User: The target is a NIPSNAP domain-containing protein from Burkholderiales.

Target sequence: MTRRLLEIRTYRLKPGTLEAFHEAMHARAVPMLRARGMDVVSYGRGDHEEESYHLVRAYASREALEAEQSAFYGSTEWREGPRAALVDRIETYLNTLLWASGEAVDSMRALNAPD

Starting minibinder: SKELEEELFRVFEVLRVNFVALMKSKKAGDEAGTRKFAAKTLSNLDKLAAVARRLGDEGRRRTILSIIERMKRRVEGGRDAIAEFRSLRGWLDP

Predicted starting complex, target first:
């Protein structure tokens, strides 16, 4: 049985910034994350109208998480690219790690396919 | 500001290197390395706190400083601080 380490980030965004945040996430950050081989399972606006957003990523292990996040967040591409557009719009967030089966991750991925 | 965010990143990267070395020293049973890299990690945390105090966003500033203090206490006590380190990275690059 293959387990995945699932990282769930939920954001509360500064007032009036949801659509700009989503544009930066969808058009810039998520493609960048995926190009580096990171598994972005789900992302998008929360299912309520006020200024919430989520980013769900999966990793093979805690070690993989540390290596992948260090490489991405330390990269010039991120730091000189969309970082400011995202970080400046976040009011607060919560980051939760939990283990999930590959099946649970795949199910979540299917529900939030982009388009 | 952009200058402040870059200073946070630079100081955090030095912290990360020393914290990784601390964890490796502990795993290897290297007591001299553990003491050395614990001291360096604590020094890096103090420097990071000094930079973080200049953040304009009160909520982010308070949270980052709180995480730093918790991480310091765990490192000082010889305890695992990986959860605090992870949380700190998240608040620097949420």
């Amino acid at each position: 049985m293959t387990r995945r380490l699932l990282e769930i980030r939920t954001y509360r965004l500064k007032p009036g910034t949801l659509e700009a945040f989503h544009e930066a996430m969808h058009a810039r950050a998520v493609p960048m994350l995926r190009a580096r081989g990171m598994d972005v399972v789900s992302y998008g606006r929360g299912d309520h109208e006020e200024e919430s957003y989520h980013l769900v990523r999966a990793y093979a292990s805690r070690e993989a998480l540390e290596a992948e996040q260090s490489a991405f967040y330390g990269s010039t591409e991120w730091r000189e690219g969309p970082r400011a557009a995202l970080v400046d719009r976040i009011e607060t967030y919560l980051n939760t790690l939990l283990w999930a089966s590959g099946e649970a991750v795949d199910s979540m991925r299917a529900l939030n396919a982009p388009d | 500001s952009k200058e402040l965010e870059e200073e946070l990143f630079r100081v955090f990267e030095v912290l990360r290197v020393n914290f990784v070395a601390l964890m490796k020293s502990k795993k290897a049973g290297d007591e001299a390395g553990t003491r050395k890299f614990a001291a360096k990690t604590l020094s890096n945390l103090d420097k990071l706190a000094a930079v973080a105090r200049r953040l304009g966003d009160e909520g982010r500033r308070r949270t980052i400083l709180s995480i730093i203090e918790r991480m310091k206490r765990r490192v000082e006590g010889g305890r695992d601080a990986i959860a605090e380190f992870r949380s700190l990275r998240g608040w620097l690059d949420p």

Every structure and binding effect discussed here is computed, and none is measured. What happens with leucine in place of the binder's Gly90?

Reply: The mutation is predicted to be deleterious. Gly90, in helix 4, forms a backbone hydrogen bond with the target's Tyr93. The leucine candidate cannot be placed reliably on the target, so there are no new contacts to explain the result. The starting design remains the current lead.

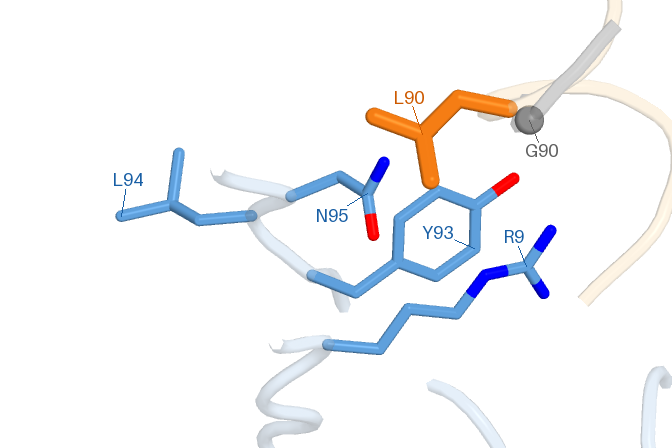
Leucine (orange) in place of Gly90 (gray), with target residues Arg9, Tyr93, Leu94 and Asn95 in blue. Here and below, any dashes link polar atoms that lie close in one sampled model; the text counts only contacts that most of the models share.

User: And isoleucine in place of Gly90?

Reply: This too is computed to be unfavorable. The binding arrangement is again uncertain, leaving the fate of the hydrogen bond to the target's Tyr93 unknown. Glycine stays.

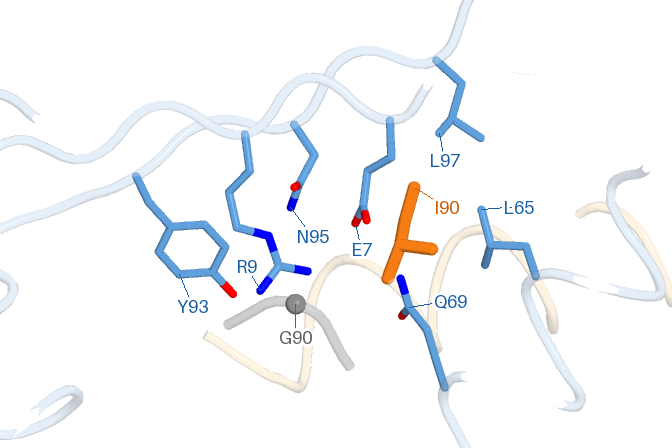
Isoleucine in place of Gly90, with target residues including Arg9, Tyr93 and Asn95.

User: What about tyrosine in place of Arg89?

Reply: It is predicted to destabilize the complex greatly, and is dropped. From helix 4, Arg89 reaches a target helix, forming a salt bridge with Glu66, resting against Gln69 and hydrogen bonding to Ser70. No dependable structure emerges with tyrosine, so it is unclear whether losing the arginine or adding the ring is to blame.

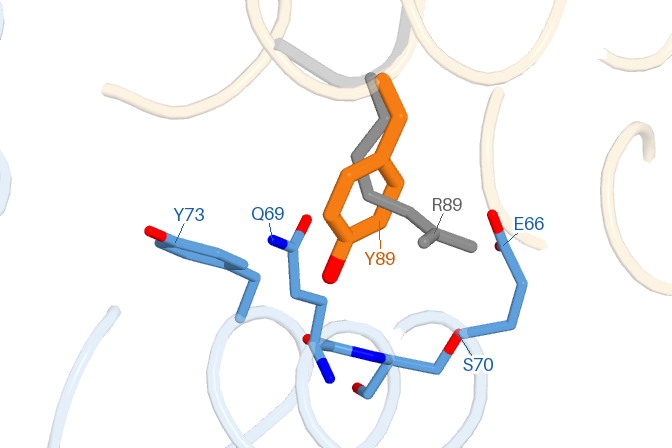
Tyrosine in place of Arg89, overlaid on the earlier design's pose beside target residues Glu66, Gln69, Ser70 and Tyr73.

User: How does valine in place of Arg86 fare?

Reply: The modelled interface improves. Arg86, also in helix 4, touches the target's Leu97 but holds its positive charge near the target's Arg62. Valine keeps the Leu97 contact without that repulsion, which plausibly explains the gain. Elsewhere, the binder's Arg16 now forms a salt bridge with the target's Glu66 and meets Ser70, while the binder's Gly90 loses its hydrogen bond. This candidate becomes the current lead.

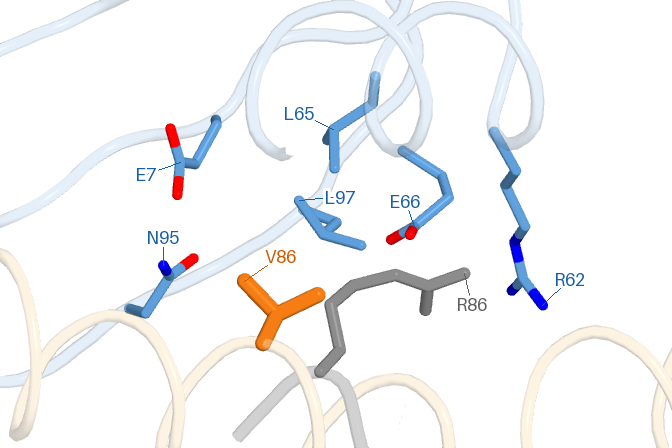
Valine in place of Arg86, with target residues including Arg62, Leu65 and Leu97.

User: What does alanine in place of Trp91 do?

Reply: It is predicted to boost binding substantially. Trp91, in helix 4, lies against Thr92 and Tyr93 on a target strand, whereas alanine touches only Tyr93. Meanwhile, the binder's Val86 gains contact with the target's Glu7 and Leu65, and the binder's Pro94 makes a backbone hydrogen bond to the target's Tyr73. Removing the bulky ring may let the helix settle more snugly. The current lead now carries Val86 and Ala91.

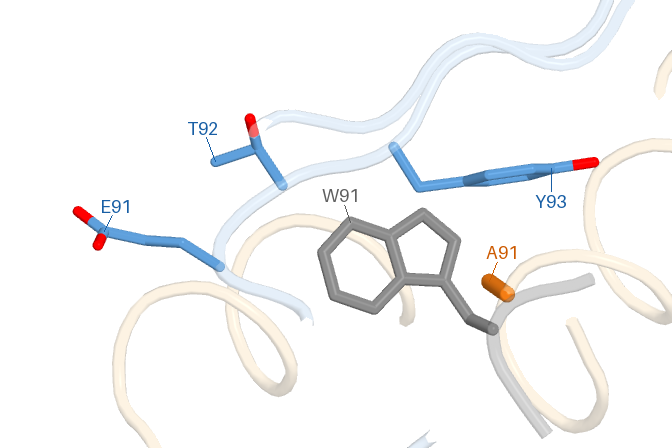
Alanine in place of Trp91, beside target residues Glu91, Thr92 and Tyr93.

User: What about methionine in place of Val86?

Reply: The modelled interface deteriorates sharply. Valine nestles among the target's Glu7, Leu65 and Leu97. Of these, methionine retains only Leu65, though it adds a backbone hydrogen bond to the target's Tyr93. Both side chains are hydrophobic, so the longer, more flexible one probably has a less suitable shape. Valine is kept.

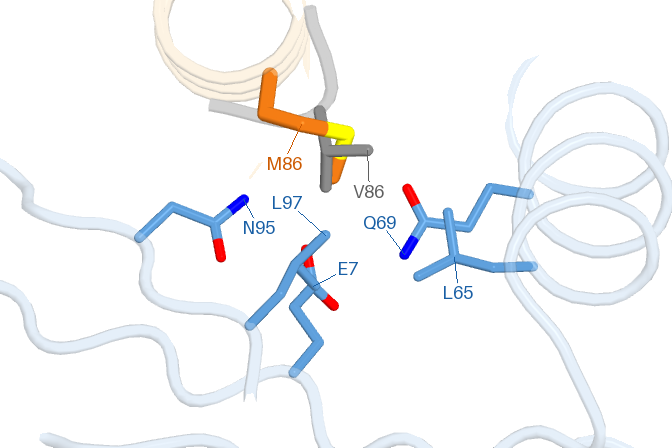
Methionine in place of Val86, with target residues including Glu7, Leu65 and Leu97.

User: And tryptophan in place of Val86?

Reply: That is computed to be strongly unfavorable. Tryptophan keeps valine's partners and also reaches the target's Asn95 and Thr96, and the end of the binder gains contacts with the target's Tyr93. However, Arg16 and Val20 in the binder's helix 1 lose their hold on the target's Glu66, salt bridge included. The large ring may win local contact by displacing other parts of the binder. The current lead stands.

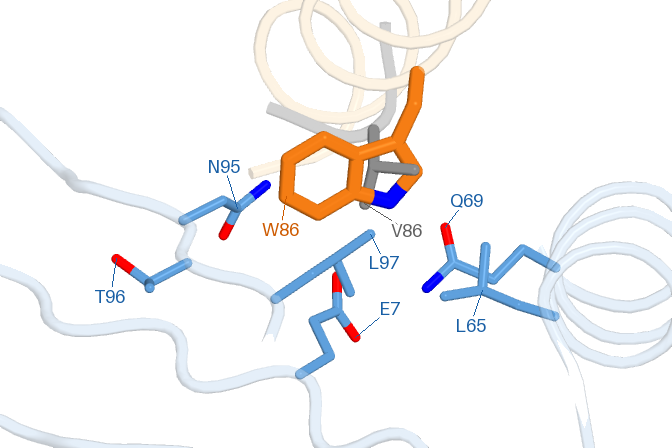
Tryptophan in place of Val86, with target residues including Glu7, Leu65, Asn95, Thr96 and Leu97.

User: What comes of leucine in place of Arg89?

Reply: Leucine is predicted to diminish binding markedly. In the current lead, arginine pairs with the target's Glu66 and lies along Gln69 and Tyr73, while leucine keeps only Gln69. The binder's Arg16 also lets go of the target's Glu66 and Ser70, and the binder's Ile82 and Phe85 move against Glu66. Leaving that acid with greasy neighbors in place of both positive partners may be costly. Arginine remains.

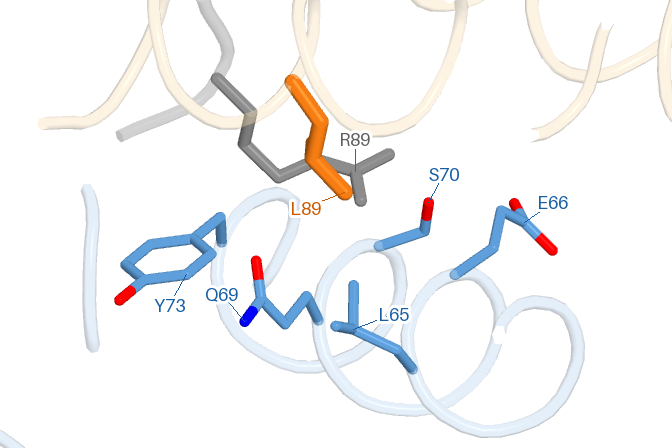
Leucine in place of Arg89, with target residues including Glu66, Gln69 and Tyr73.

User: How about tyrosine in place of Val86?

Reply: This candidate's mutation is predicted to be highly deleterious. Tyrosine still meets the target's Leu65 and Leu97 and hydrogen bonds to Glu66, but loses Glu7. A salt bridge from the binder's Asp80 to the target's Arg62 disappears, and one forms from the binder's Glu6 to the target's Arg79. Together with methionine and tryptophan, this suggests a site suited to a compact side chain, and valine stays.

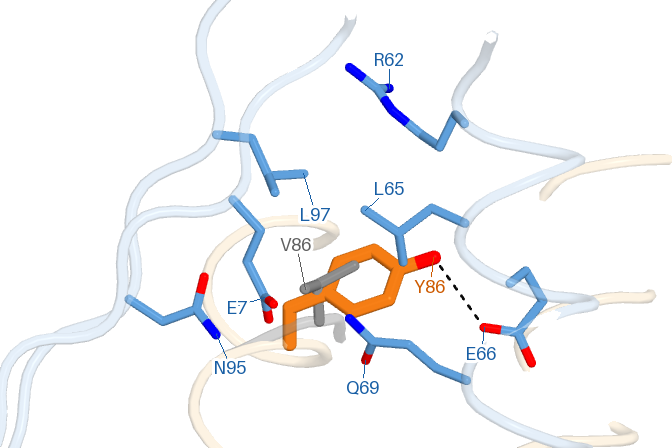
Tyrosine in place of Val86, with target residues including Arg62, Leu65, Glu66 and Leu97.

User: What happens with phenylalanine in place of Ile82?

Reply: It is predicted to stabilize the complex. Ile82, in helix 4, contacts only the target's Arg62. Phenylalanine keeps that contact and extends to Leu65 and Leu97, the target leucines that the binder's Val86 also touches. Fuller coverage of this hydrophobic patch likely outweighs the lost hydrogen bond between the binder's Pro94 and the target's Tyr73. Phe82 joins Val86 and Ala91 in the current lead.

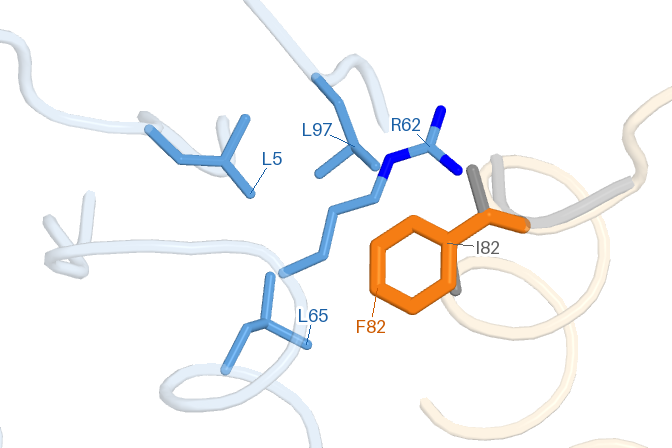
Phenylalanine in place of Ile82, with target residues Leu5, Arg62, Leu65 and Leu97.

User: And lysine in place of Thr63?

Reply: The mutation is predicted to be neutral. Thr63, in helix 3, leans on the target's Tyr93. Lysine does likewise and adds a hydrogen bond to that residue's backbone, while the binder's Ala91 and Pro94 gain backbone hydrogen bonds to the target's Tyr93 and Tyr73, respectively. Such bonds may do little more than replace bonds to water. Threonine is retained.

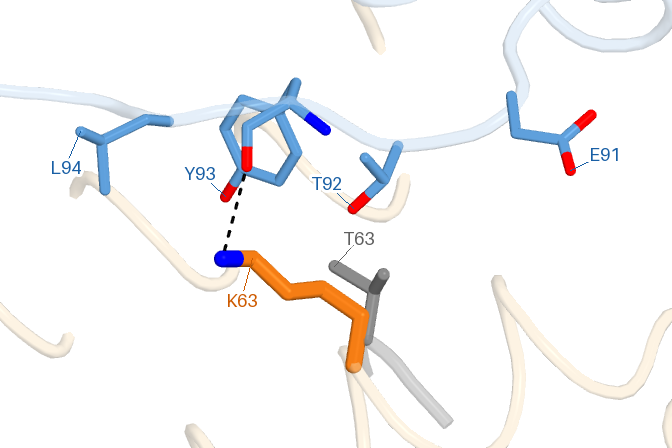
Lysine in place of Thr63, beside target residues Glu91, Thr92, Tyr93 and Leu94.

User: What about phenylalanine in place of Gly90?

Reply: The modelled interface neither improves nor deteriorates. Glycine only grazes the target's Arg9 and Tyr93, whereas phenylalanine rests against both, along with Tyr11, Leu94 and Asn95. Other contacts shift: the binder's Ser87 bonds to the target's Asn95, but the binder's Arg60, Ala91 and Pro94 part from the target's Val87, Tyr93 and Tyr11, respectively. Gains and losses may cancel. Glycine stays, though a large residue evidently can fit here, at least in the current lead.

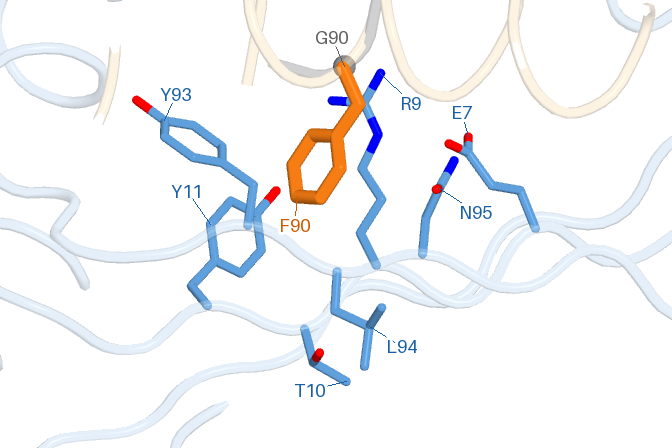
Phenylalanine in place of Gly90, with target residues including Arg9, Tyr11, Tyr93, Leu94 and Asn95.

User: How does glycine in place of Ala91 fare?

Reply: Predicted binding is essentially unchanged. Alanine's contact with the target's Tyr93 gives way to a backbone hydrogen bond. The binder's Ser87 gains hydrogen bonds to the same strand, while its Val86 loses the target's Glu7 and its Arg89 loses the target's Ser70. Smallness seems to matter more here than alanine's methyl group. The current lead keeps alanine.

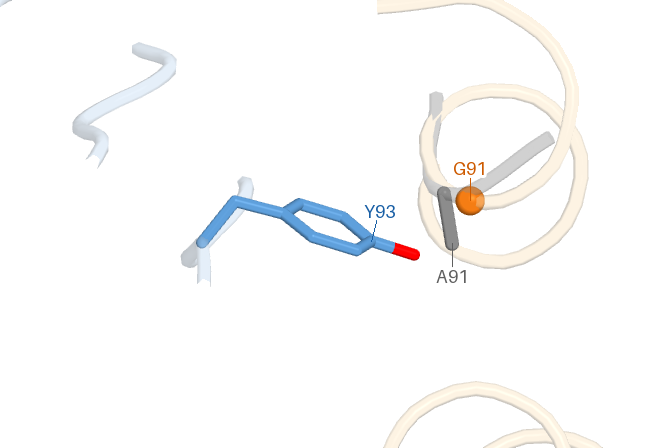
Glycine in place of Ala91, beside the target's Tyr93.

User: And glycine in place of Arg89?

Reply: This is computed to be neutral. Arginine's salt bridge to the target's Glu66 and its contacts with Gln69, Ser70 and Tyr73 all vanish, and glycine makes no lasting contact of its own. The binder's Arg16, however, keeps its salt bridge to Glu66 and adds a hydrogen bond to the target's Ser70. Arg89 is retained but appears dispensable in this lead, so the earlier penalties may reflect what tyrosine and leucine introduce more than what they remove.

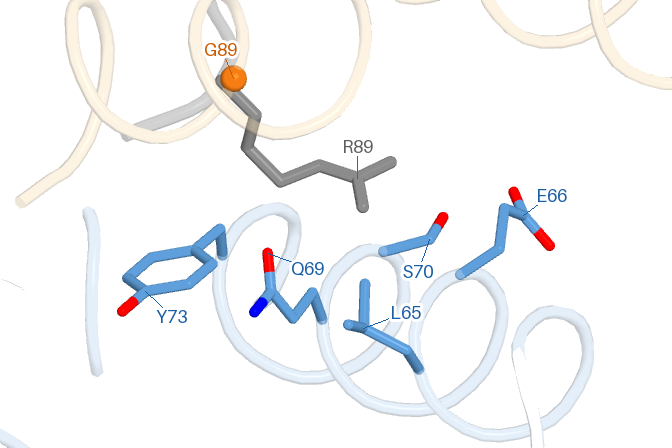
Glycine in place of Arg89, with target residues including Glu66, Gln69, Ser70 and Tyr73.

User: What does tyrosine in place of Phe82 do?

Reply: It leaves the predicted stability of the complex about the same. The ring still lies against the target's Arg62 and Leu97, exchanging the Leu65 contact for a hydrogen bond to the backbone of Arg62. The polar gain may offset the hydrophobic loss, so that either aromatic residue serves. Phenylalanine stays.

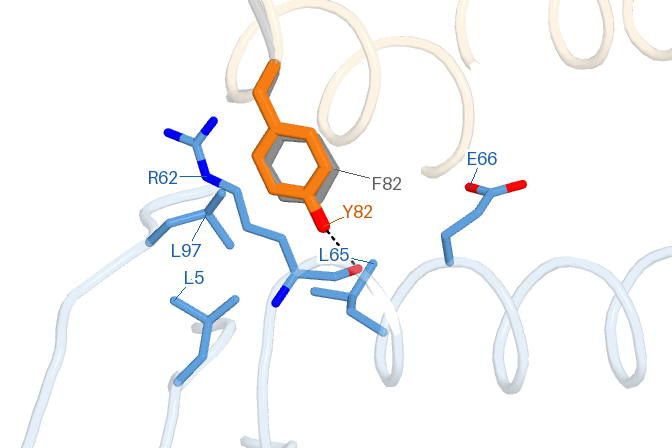
Tyrosine in place of Phe82, with target residues including Arg62, Leu65 and Leu97.

User: And leucine in place of Phe82?

Reply: Leucine is predicted to diminish binding, and is not adopted. It touches the target's Arg62 and Leu97 but misses Leu65, without the hydrogen bond that tyrosine offers in exchange. Since isoleucine also trails phenylalanine, a broad aromatic ring seems to suit this surface better than a branched aliphatic chain.

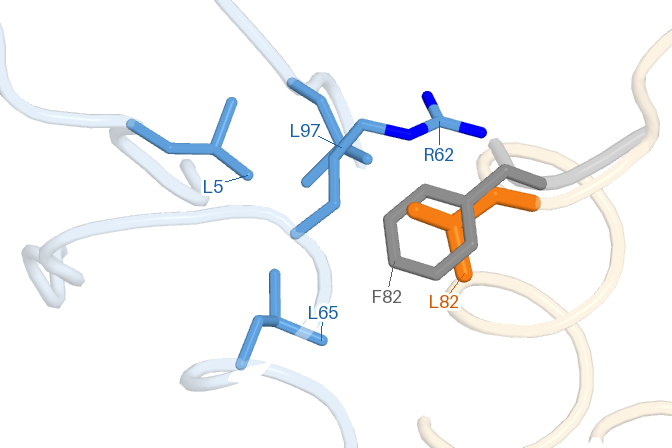
Leucine in place of Phe82, with target residues Leu5, Arg62, Leu65 and Leu97.

User: What about glycine in place of Ser87?

Reply: The effect is predicted to be neutral. Serine, in helix 4, only brushes the target's Tyr93 and Asn95, and glycine does the same, so this side chain probably contributes little to the interface. The current lead is unchanged.

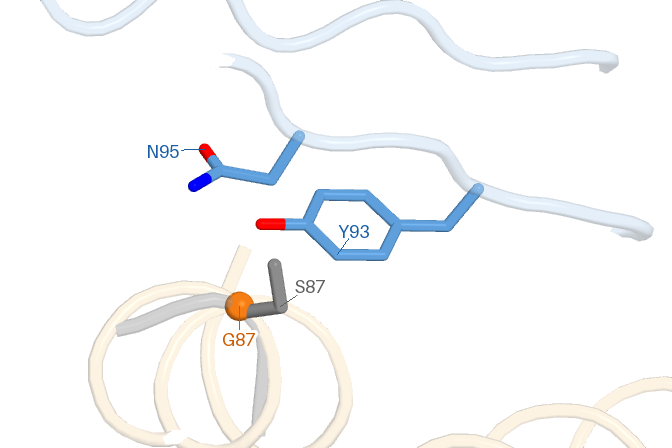
Glycine in place of Ser87, near target residues Tyr93 and Asn95.

User: How does lysine in place of Arg16 fare?

Reply: The modelled interface holds about level. Both side chains reach from helix 1 to the target's Glu66 and Ser70, but lysine hydrogen bonds to Ser70 instead of forming the salt bridge with Glu66. The binder's Arg89 loses touch with Ser70 yet still pairs with Glu66, which may cushion the change. Arg16 is kept.

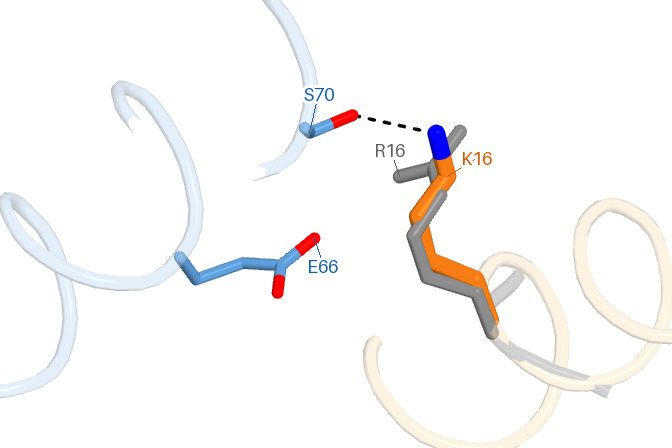
Lysine in place of Arg16, beside target residues Glu66 and Ser70.

User: Which design comes out best overall?

Reply: It is the candidate with phenylalanine in place of Ile82, valine in place of Arg86 and alanine in place of Trp91. Together these mutations are predicted to boost binding greatly over the start, and the interface is modelled with confidence.

Its sequence is: SKELEEELFRVFEVLRVNFVALMKSKKAGDEAGTRKFAAKTLSNLDKLAAVARRLGDEGRRRTILSIIERMKRRVEGGRDAFAEFVSLRGALDP

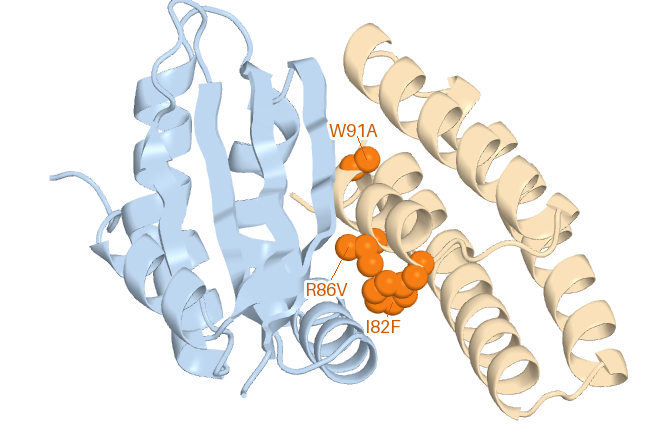
The whole final complex, with the target in pale blue, the binder in pale orange and the side chains that differ from the start as orange spheres.

User: What does this target want from a binder?

Reply: The predictions favor a helix 4 that fits closely over the target's Leu65 and Leu97 and alongside its Tyr93. On the binder, that means an aromatic ring at position 82, a compact hydrophobic residue such as valine at 86, and alanine or glycine at 91.

Charged contacts surround this patch. The binder's Arg16 and Arg89 pair with the target's Glu66, and either salt bridge seems expendable while the other persists. The binder's Glu5, Lys27, Asp57 and Asp80 pair with the target's Arg83, Glu63, Lys14 and Arg62, respectively. At the binder's tail, Asp93 forms salt bridges with the target's Arg79 and Arg83 and hydrogen bonds to Trp78, while Pro94 sits among the target's Tyr11, Leu86, Val87 and Ile90. Apart from Arg16 and Arg89, these binder residues are not varied, so their importance is inferred from the modelled structure alone.

The predictions disfavor arginine, methionine or a large aromatic residue at binder position 86, tryptophan at 91, leucine or tyrosine at 89, and leucine or isoleucine at 82 and, at least in the starting design, at 90. Extra contacts at 63 or 90 bring no computed gain, so a side chain is best judged by how the whole interface settles around it.